Q: What surface of the target, a Bacillus protein containing an RNA polymerase sigma-70 region 2 domain, does this nanobody cover?

Target: MIRVKDIEIVEGLRKQDMLALHTAIDRYGDLIYKVVHSVLDTAHSKVLVDECVDDILLIVWYNISSYDEKRGKFRNWLISVAKFKAIDYKRKSNKVYQLQEFQQKIYVEGKNVNLTKYEGILSVNIFWEF

Starting nanobody: QVQLVEYGGGSVQAGGYLRLSCVASGSIDDFLLNGWYRQAPGKERELVASIFSTGFTLYADSVKGRFTISRDNAKNTVYLQMNSLKPEDTAVYYCAARPRRGSSPRYWGQGTQVTVSS

A model of the two together, with the target as the first chain:
Amino acid sequence: MIRVKDIEIVEGLRKQDMLALHTAIDRYGDLIYKVVHSVLDTAHSKVLVDECVDDILLIVWYNISSYDEKRGKFRNWLISVAKFKAIDYKRKSNKVYQLQEFQQKIYVEGKNVNLTKYEGILSVNIFWEF
Amino acid sequence: QVQLVEYGGGSVQAGGYLRLSCVASGSIDDFLLNGWYRQAPGKERELVASIFSTGFTLYADSVKGRFTISRDNAKNTVYLQMNSLKPEDTAVYYCAARPRRGSSPRYWGQGTQVTVSS
């Protein structure tokens, strides 16, 4: 198998060439899992880790246009995406616990709050904190 | 360690349809993505369709609107519904699976022949 440079992967993703996504997984799949595991501890289920990785790959596919070669290397952008999403997954775990306590507190005060609006905290600017 | 077996190949006239099945020996939830590839004589193997564990699907331009990839987790089976078949769809079709962990190689079936005559 001929090794493909990151530039070719990025250009393929921009053209929505599905082979480019498969090549990115072949090259960076282990890195993505390593980043997710470094953020999510051993208490998180295999299912949660796998869902996080799936979401990271979908972000790469749909948001490759936010990657700018002038701002850094593709590998570093990918690490940022993976780290951001893993932190989001960790916060969702804590948020469910905090929401249960918050919901009980608000119910006692006569309010019910729908907190689904906190989903989708995906800022383009967080991809550049490298 | 994981075995993939393709079923449903055969001969059909242009405009016809076929449904390919790929039965896995393990749970298909252990795969990050599944795909169908094809190889015509004298040509390189090409990716035809992919399905991710999330249900997200991708297709080669040459088959968009005609082919549909799907999966049934209860049966550990991935399908390729091929409609409006053309003679240029003639090839050996291979099922492939990519494990979630990147350290394992992509698994391949042995292939099933699809022949579309004019």

A: It covers a helical face with a hydrophobic patch, including Met18, Leu21, Leu58 and Trp61, beside the acidic Asp26, Asp50 and Asp54. Numbering runs sequentially along each chain, and mutations always refer to the binder. All structures and binding effects here are computed, and none has been tested experimentally.

Q: What do S50G and F56Y do in CDR2?

A: Ser50 hydrogen-bonds to target His22, and Phe56 rests against target Leu58, Trp61 and Tyr62. Predicted binding is reduced, and the mutant has no reliable pose. Losing the hydrogen bond or adding a hydroxyl to a hydrophobic contact could be responsible.

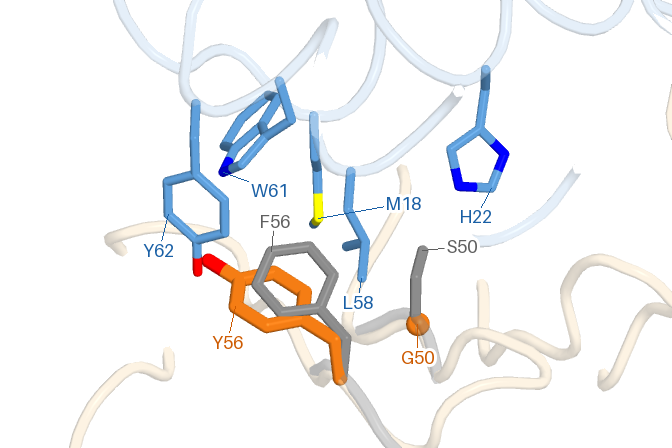
F56Y and S50G overlaid on the earlier pose near target His22 and Trp61, with old side chains gray, new ones orange and target residues blue. Only one of the repeated predictions is pictured each time, with dashes for its possible hydrogen bonds; the description keeps to bonds found in a majority of the models.

Q: And R100V with R106T in CDR3?

A: Arg100 forms salt bridges with target Asp50 and Asp54, and Arg106 with Asp26. The mutant scores below the starting design. Its placement is uncertain, but removing positive charge opposite acidic residues plausibly hurts.

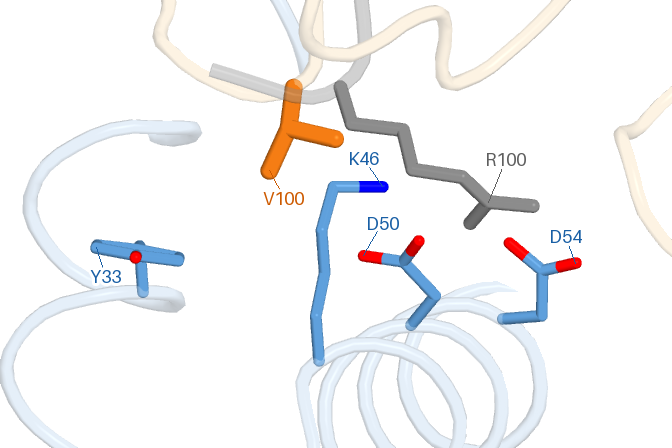
R100V near target Tyr33, Asp50 and Asp54.

Q: How about L58Y and R98P?

A: Binder Leu58 touches target Met18 and Trp61, while Arg98 pairs with Asp26 and hydrogen-bonds to Ile25's backbone. The pair is predicted to diminish binding. No dependable pose emerges, though proline cannot reproduce arginine's polar interactions.

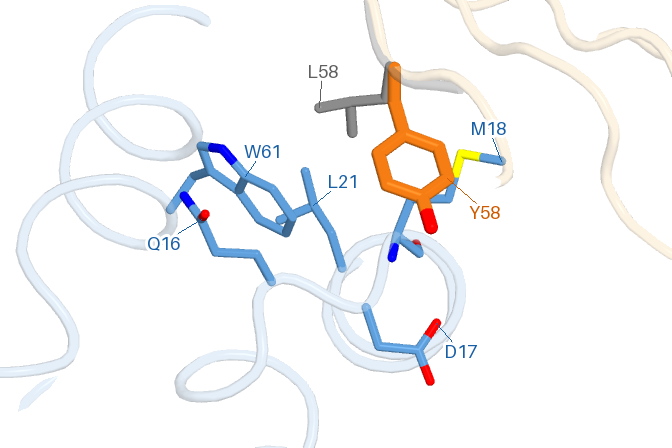
L58Y overlaid on the earlier pose near target Met18 and Trp61.

Q: What about F56L and S103L?

A: Phe56 lies against target Leu58, Trp61 and Tyr62, and Ser103's backbone hydrogen-bonds to target Asp30. Predicted binding is greatly improved, making this the working design. Leu56 keeps target Leu58 and Trp61, Leu103 only grazes Asp30, and binder Thr54 gains contact with target Leu58. The smaller leucine may let CDR2 settle better, but either mutation could drive the gain.

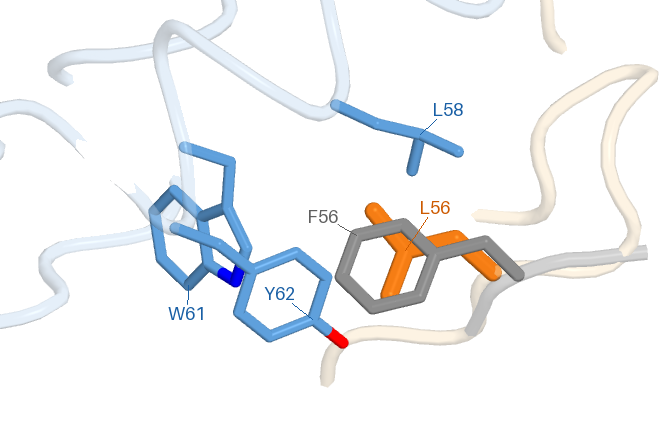
F56L beside target Leu58, Trp61 and Tyr62.

Q: What if G102R and R106Q are added?

A: Gly102's backbone hydrogen-bonds to target Asp30, and Arg106 pairs with Asp26. Predicted binding is essentially unchanged, so neither is kept. Both interactions disappear, but binder Leu103 reaches target Ile25 and Tyr33, perhaps compensating.

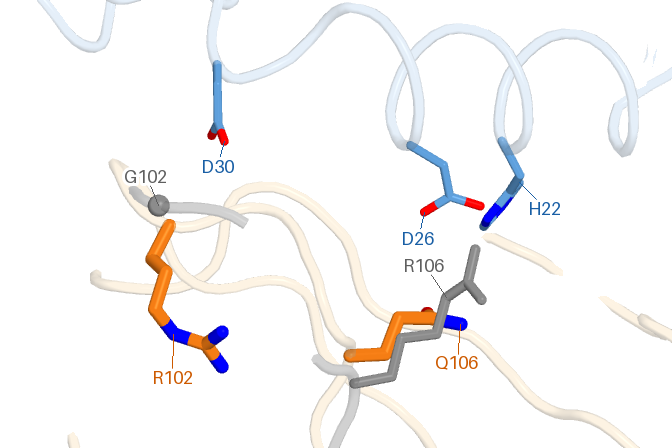
R106Q and G102R near target His22, Asp26 and Asp30.

Q: And L32F with R106M?

A: Leu32, in CDR1, touches target Ile25 and Leu57, while Arg106 bridges to Asp26. The mutant scores level with the working design, which stays. Phe32 additionally reaches target Gly29, Tyr33 and Val53, and Met106 makes no lasting contact. The extra packing may merely offset the lost salt bridge.

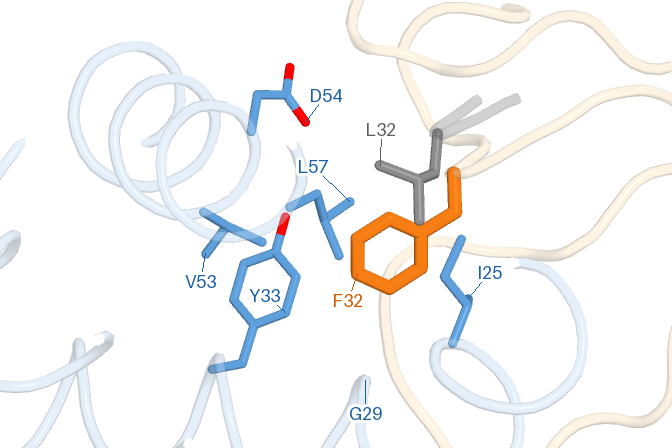
L32F among target Ile25, Tyr33, Val53 and Leu57.

Q: How do S53V and R106K fare?

A: Ser53 hydrogen-bonds to target Asp54, and Arg106 pairs with Asp26. This mutant is expected to be a much weaker binder and cannot be placed reliably. Since lysine preserves the charge, a branched, nonpolar valine beside Asp54 is the likelier culprit.

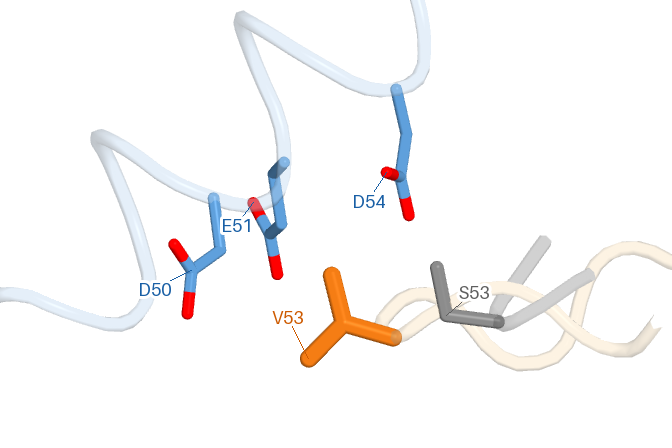
S53V near target Asp50, Glu51 and Asp54.

Q: What about T54S with G102R?

A: Thr54 touches target Asp54 and Leu58, and Gly102's backbone bonds to target Asp30. Together the mutations are predicted to boost binding, and both join the working design. Ser54 keeps threonine's contacts, while Arg102 finds no steady partner. Binder Asp30 no longer sits close to target Asp50, possibly easing repulsion, but that also happens with G102R and R106Q, so the explanation is incomplete.

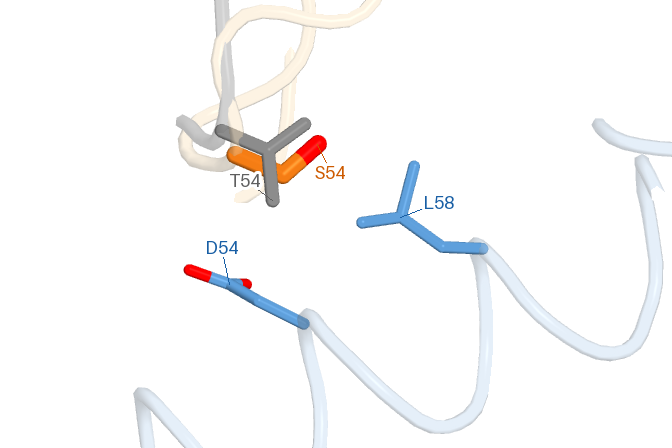
T54S beside target Asp54 and Leu58.

Q: What do F52M, L58F and R101N do?

A: Phe52 touches target Leu21 and Ile25, binder Leu58 meets Met18 and Trp61, and Arg101 lies against Tyr33 while pairing with Asp50. Predicted binding is sharply reduced. Met52 trades Ile25 for Leu57, Phe58 adds Leu21, and Asn101 disengages. With hydrophobic contact largely preserved, the lost arginine is a reasonable suspect.

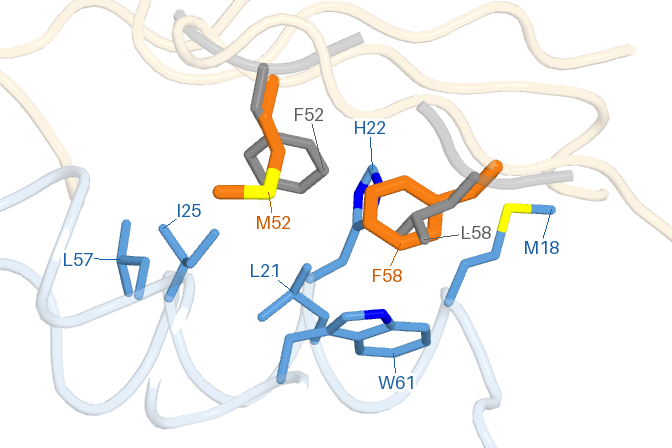
L58F and F52M near target Met18, Leu21, Ile25 and Trp61.

Q: And S50A with R98H?

A: Ser50 hydrogen-bonds to target His22, while Arg98 touches Ile25 and pairs with Asp26. The mutant scores far below the working design, with no trustworthy pose. Alanine lacks the hydroxyl and histidine is shorter and mostly neutral, so both polar links are probably compromised.

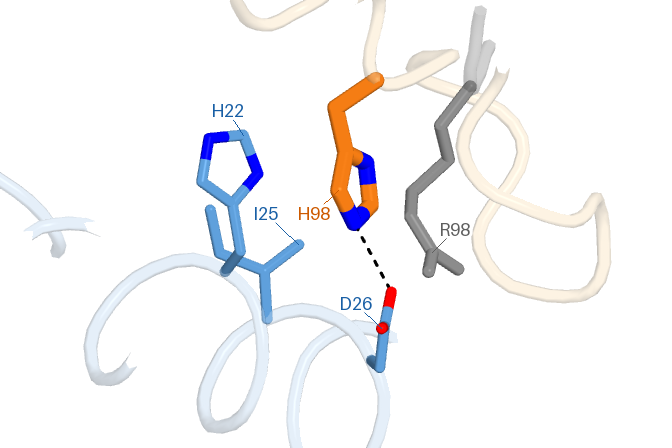
R98H near target His22, Ile25 and Asp26.

Q: How about S53T, R100N and R101P?

A: Ser53 bonds to target Asp54, Arg100 pairs with Asp50 and Asp54, and Arg101 engages Tyr33 and Asp50. A much weaker binder is expected. Thr53 bonds to Asp54 through backbone, Asn100 loses steady contact, and Pro101 only skims the surface. Binder Asp30 gains a salt bridge to target Lys46, apparently too little to replace the arginines.

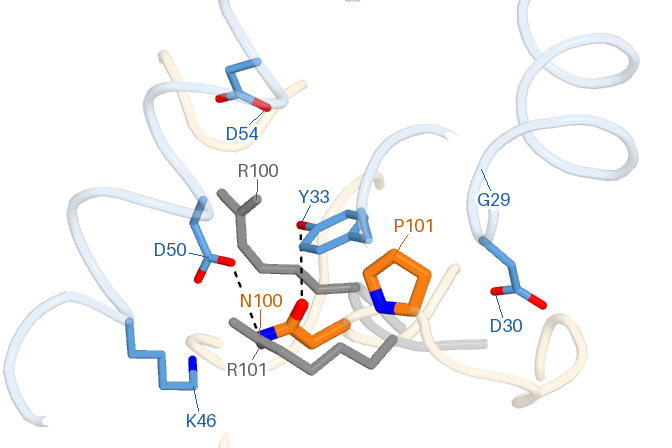
R101P and R100N near target Tyr33, Asp50 and Asp54.

Q: What happens with S54V and Y59F?

A: Ser54 touches target Asp54 and Leu58, and Tyr59 brushes Met18. Predicted binding is reduced. The new residues keep those contacts, though framework Leu47 loses target Leu19. The contacts explain little, but valine may suit the neighboring aspartate poorly.

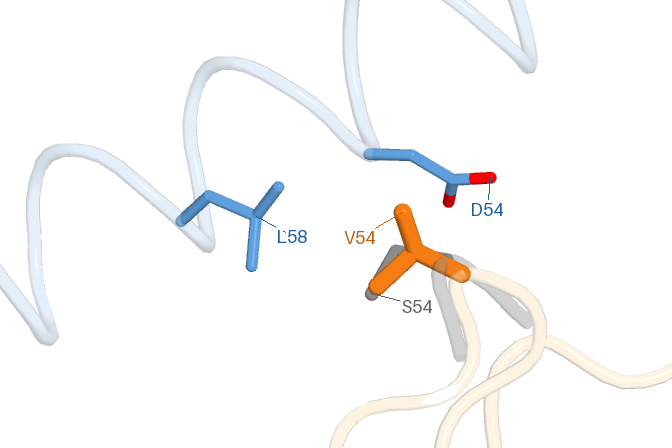
S54V beside target Asp54 and Leu58.

Q: And L32V, R98Y and R101Y?

A: Leu32 touches target Leu57, Arg98 pairs with Asp26, and Arg101 with Asp50. These mutations are predicted to diminish binding greatly. Val32 scarcely reaches Leu57, Tyr98 hydrogen-bonds to Asp26, and Tyr101 lies against target Tyr33, His37 and Lys46. Neutral rings seem poor substitutes for the salt bridges, though the shortened side chain at 32 may contribute.

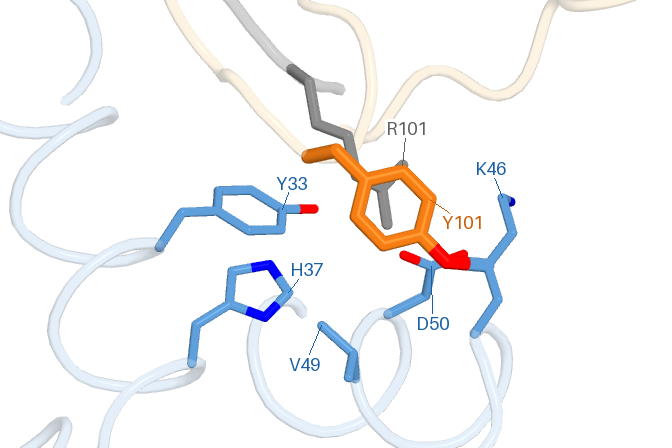
R101Y near target Tyr33, His37, Lys46 and Asp50.

Q: What about L32Y and L56M?

A: Leu32 meets target Leu57, and Leu56 meets target Leu58, Trp61 and Tyr62. The mutant scores far below the working design. Both replacements keep those partners and Tyr32 adds target Asp54, but binder Leu47 and Ser54 lose target Leu19 and Leu58, respectively. The longer side chains may shift the fit.

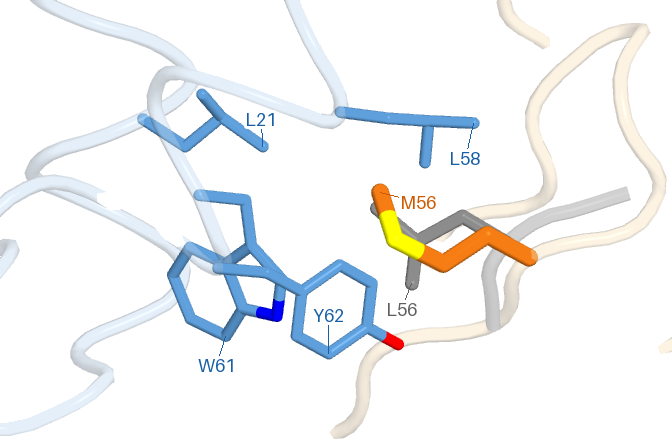
L56M beside target Leu58, Trp61 and Tyr62.

Q: How do I28L, S53G and R106L fare?

A: Ile28 has no stable target contact, Ser53 bonds to Asp54, and Arg106 pairs with Asp26. Predicted binding is improved, and all three are kept. Leu28 and Leu106 make no lasting contact, and Gly53 only grazes Asp54. However, binder Phe52 gains target Leu57, binder Leu58 gains Leu21, and Leu103 gains target Asp30. Glycine may let CDR2 sit closer, though no mutant isolates its effect.

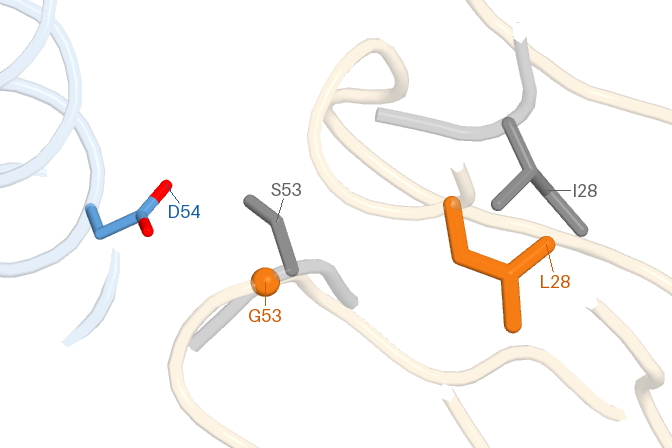
S53G and I28L, with target Asp54.

Q: Which design comes out best overall?

A: This one, carrying I28L, S53G, T54S, F56L, G102R, S103L and R106L: QVQLVEYGGGSVQAGGYLRLSCVASGSLDDFLLNGWYRQAPGKERELVASIFGSGLTLYADSVKGRFTISRDNAKNTVYLQMNSLKPEDTAVYYCAARPRRRLSPLYWGQGTQVTVSS

It has a confidently modeled interface and is expected to be a much stronger binder than the start.

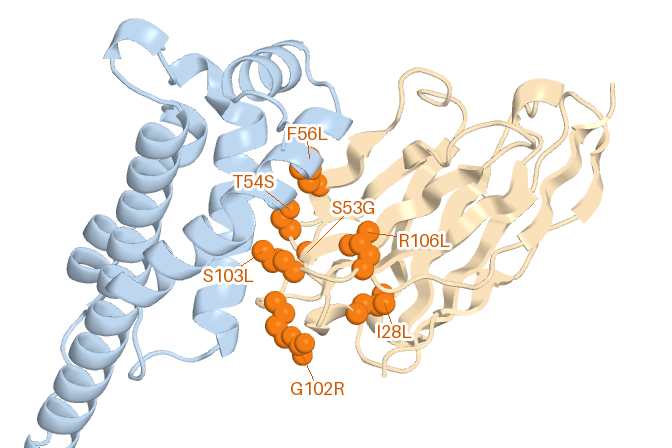
The final complex, target pale blue and binder pale orange, with changed side chains as orange spheres.

Q: What does this target want from a binder?

A: The predictions favor hydrophobic side chains on its nonpolar patch: binder Leu32 and Phe52 against target Ile25 and Leu57, binder Leu56 and Leu58 around Trp61, and framework Leu47 at Met18. Binder Leu103 covers target Tyr33, and Ser50 offers a hydroxyl to His22.

They also favor arginines at binder positions 98, 100 and 101, facing target Asp26, Asp54 and Asp50. Every mutant replacing any of them scores lower, whereas Arg106 appears dispensable. Binder positions 53 and 54 seem best kept small.

Since the mutations come in combinations, individual blame is tentative, but the predictions argue against branched side chains at 53, valine at 54, and removing Ser50's hydroxyl or the central arginines' charge.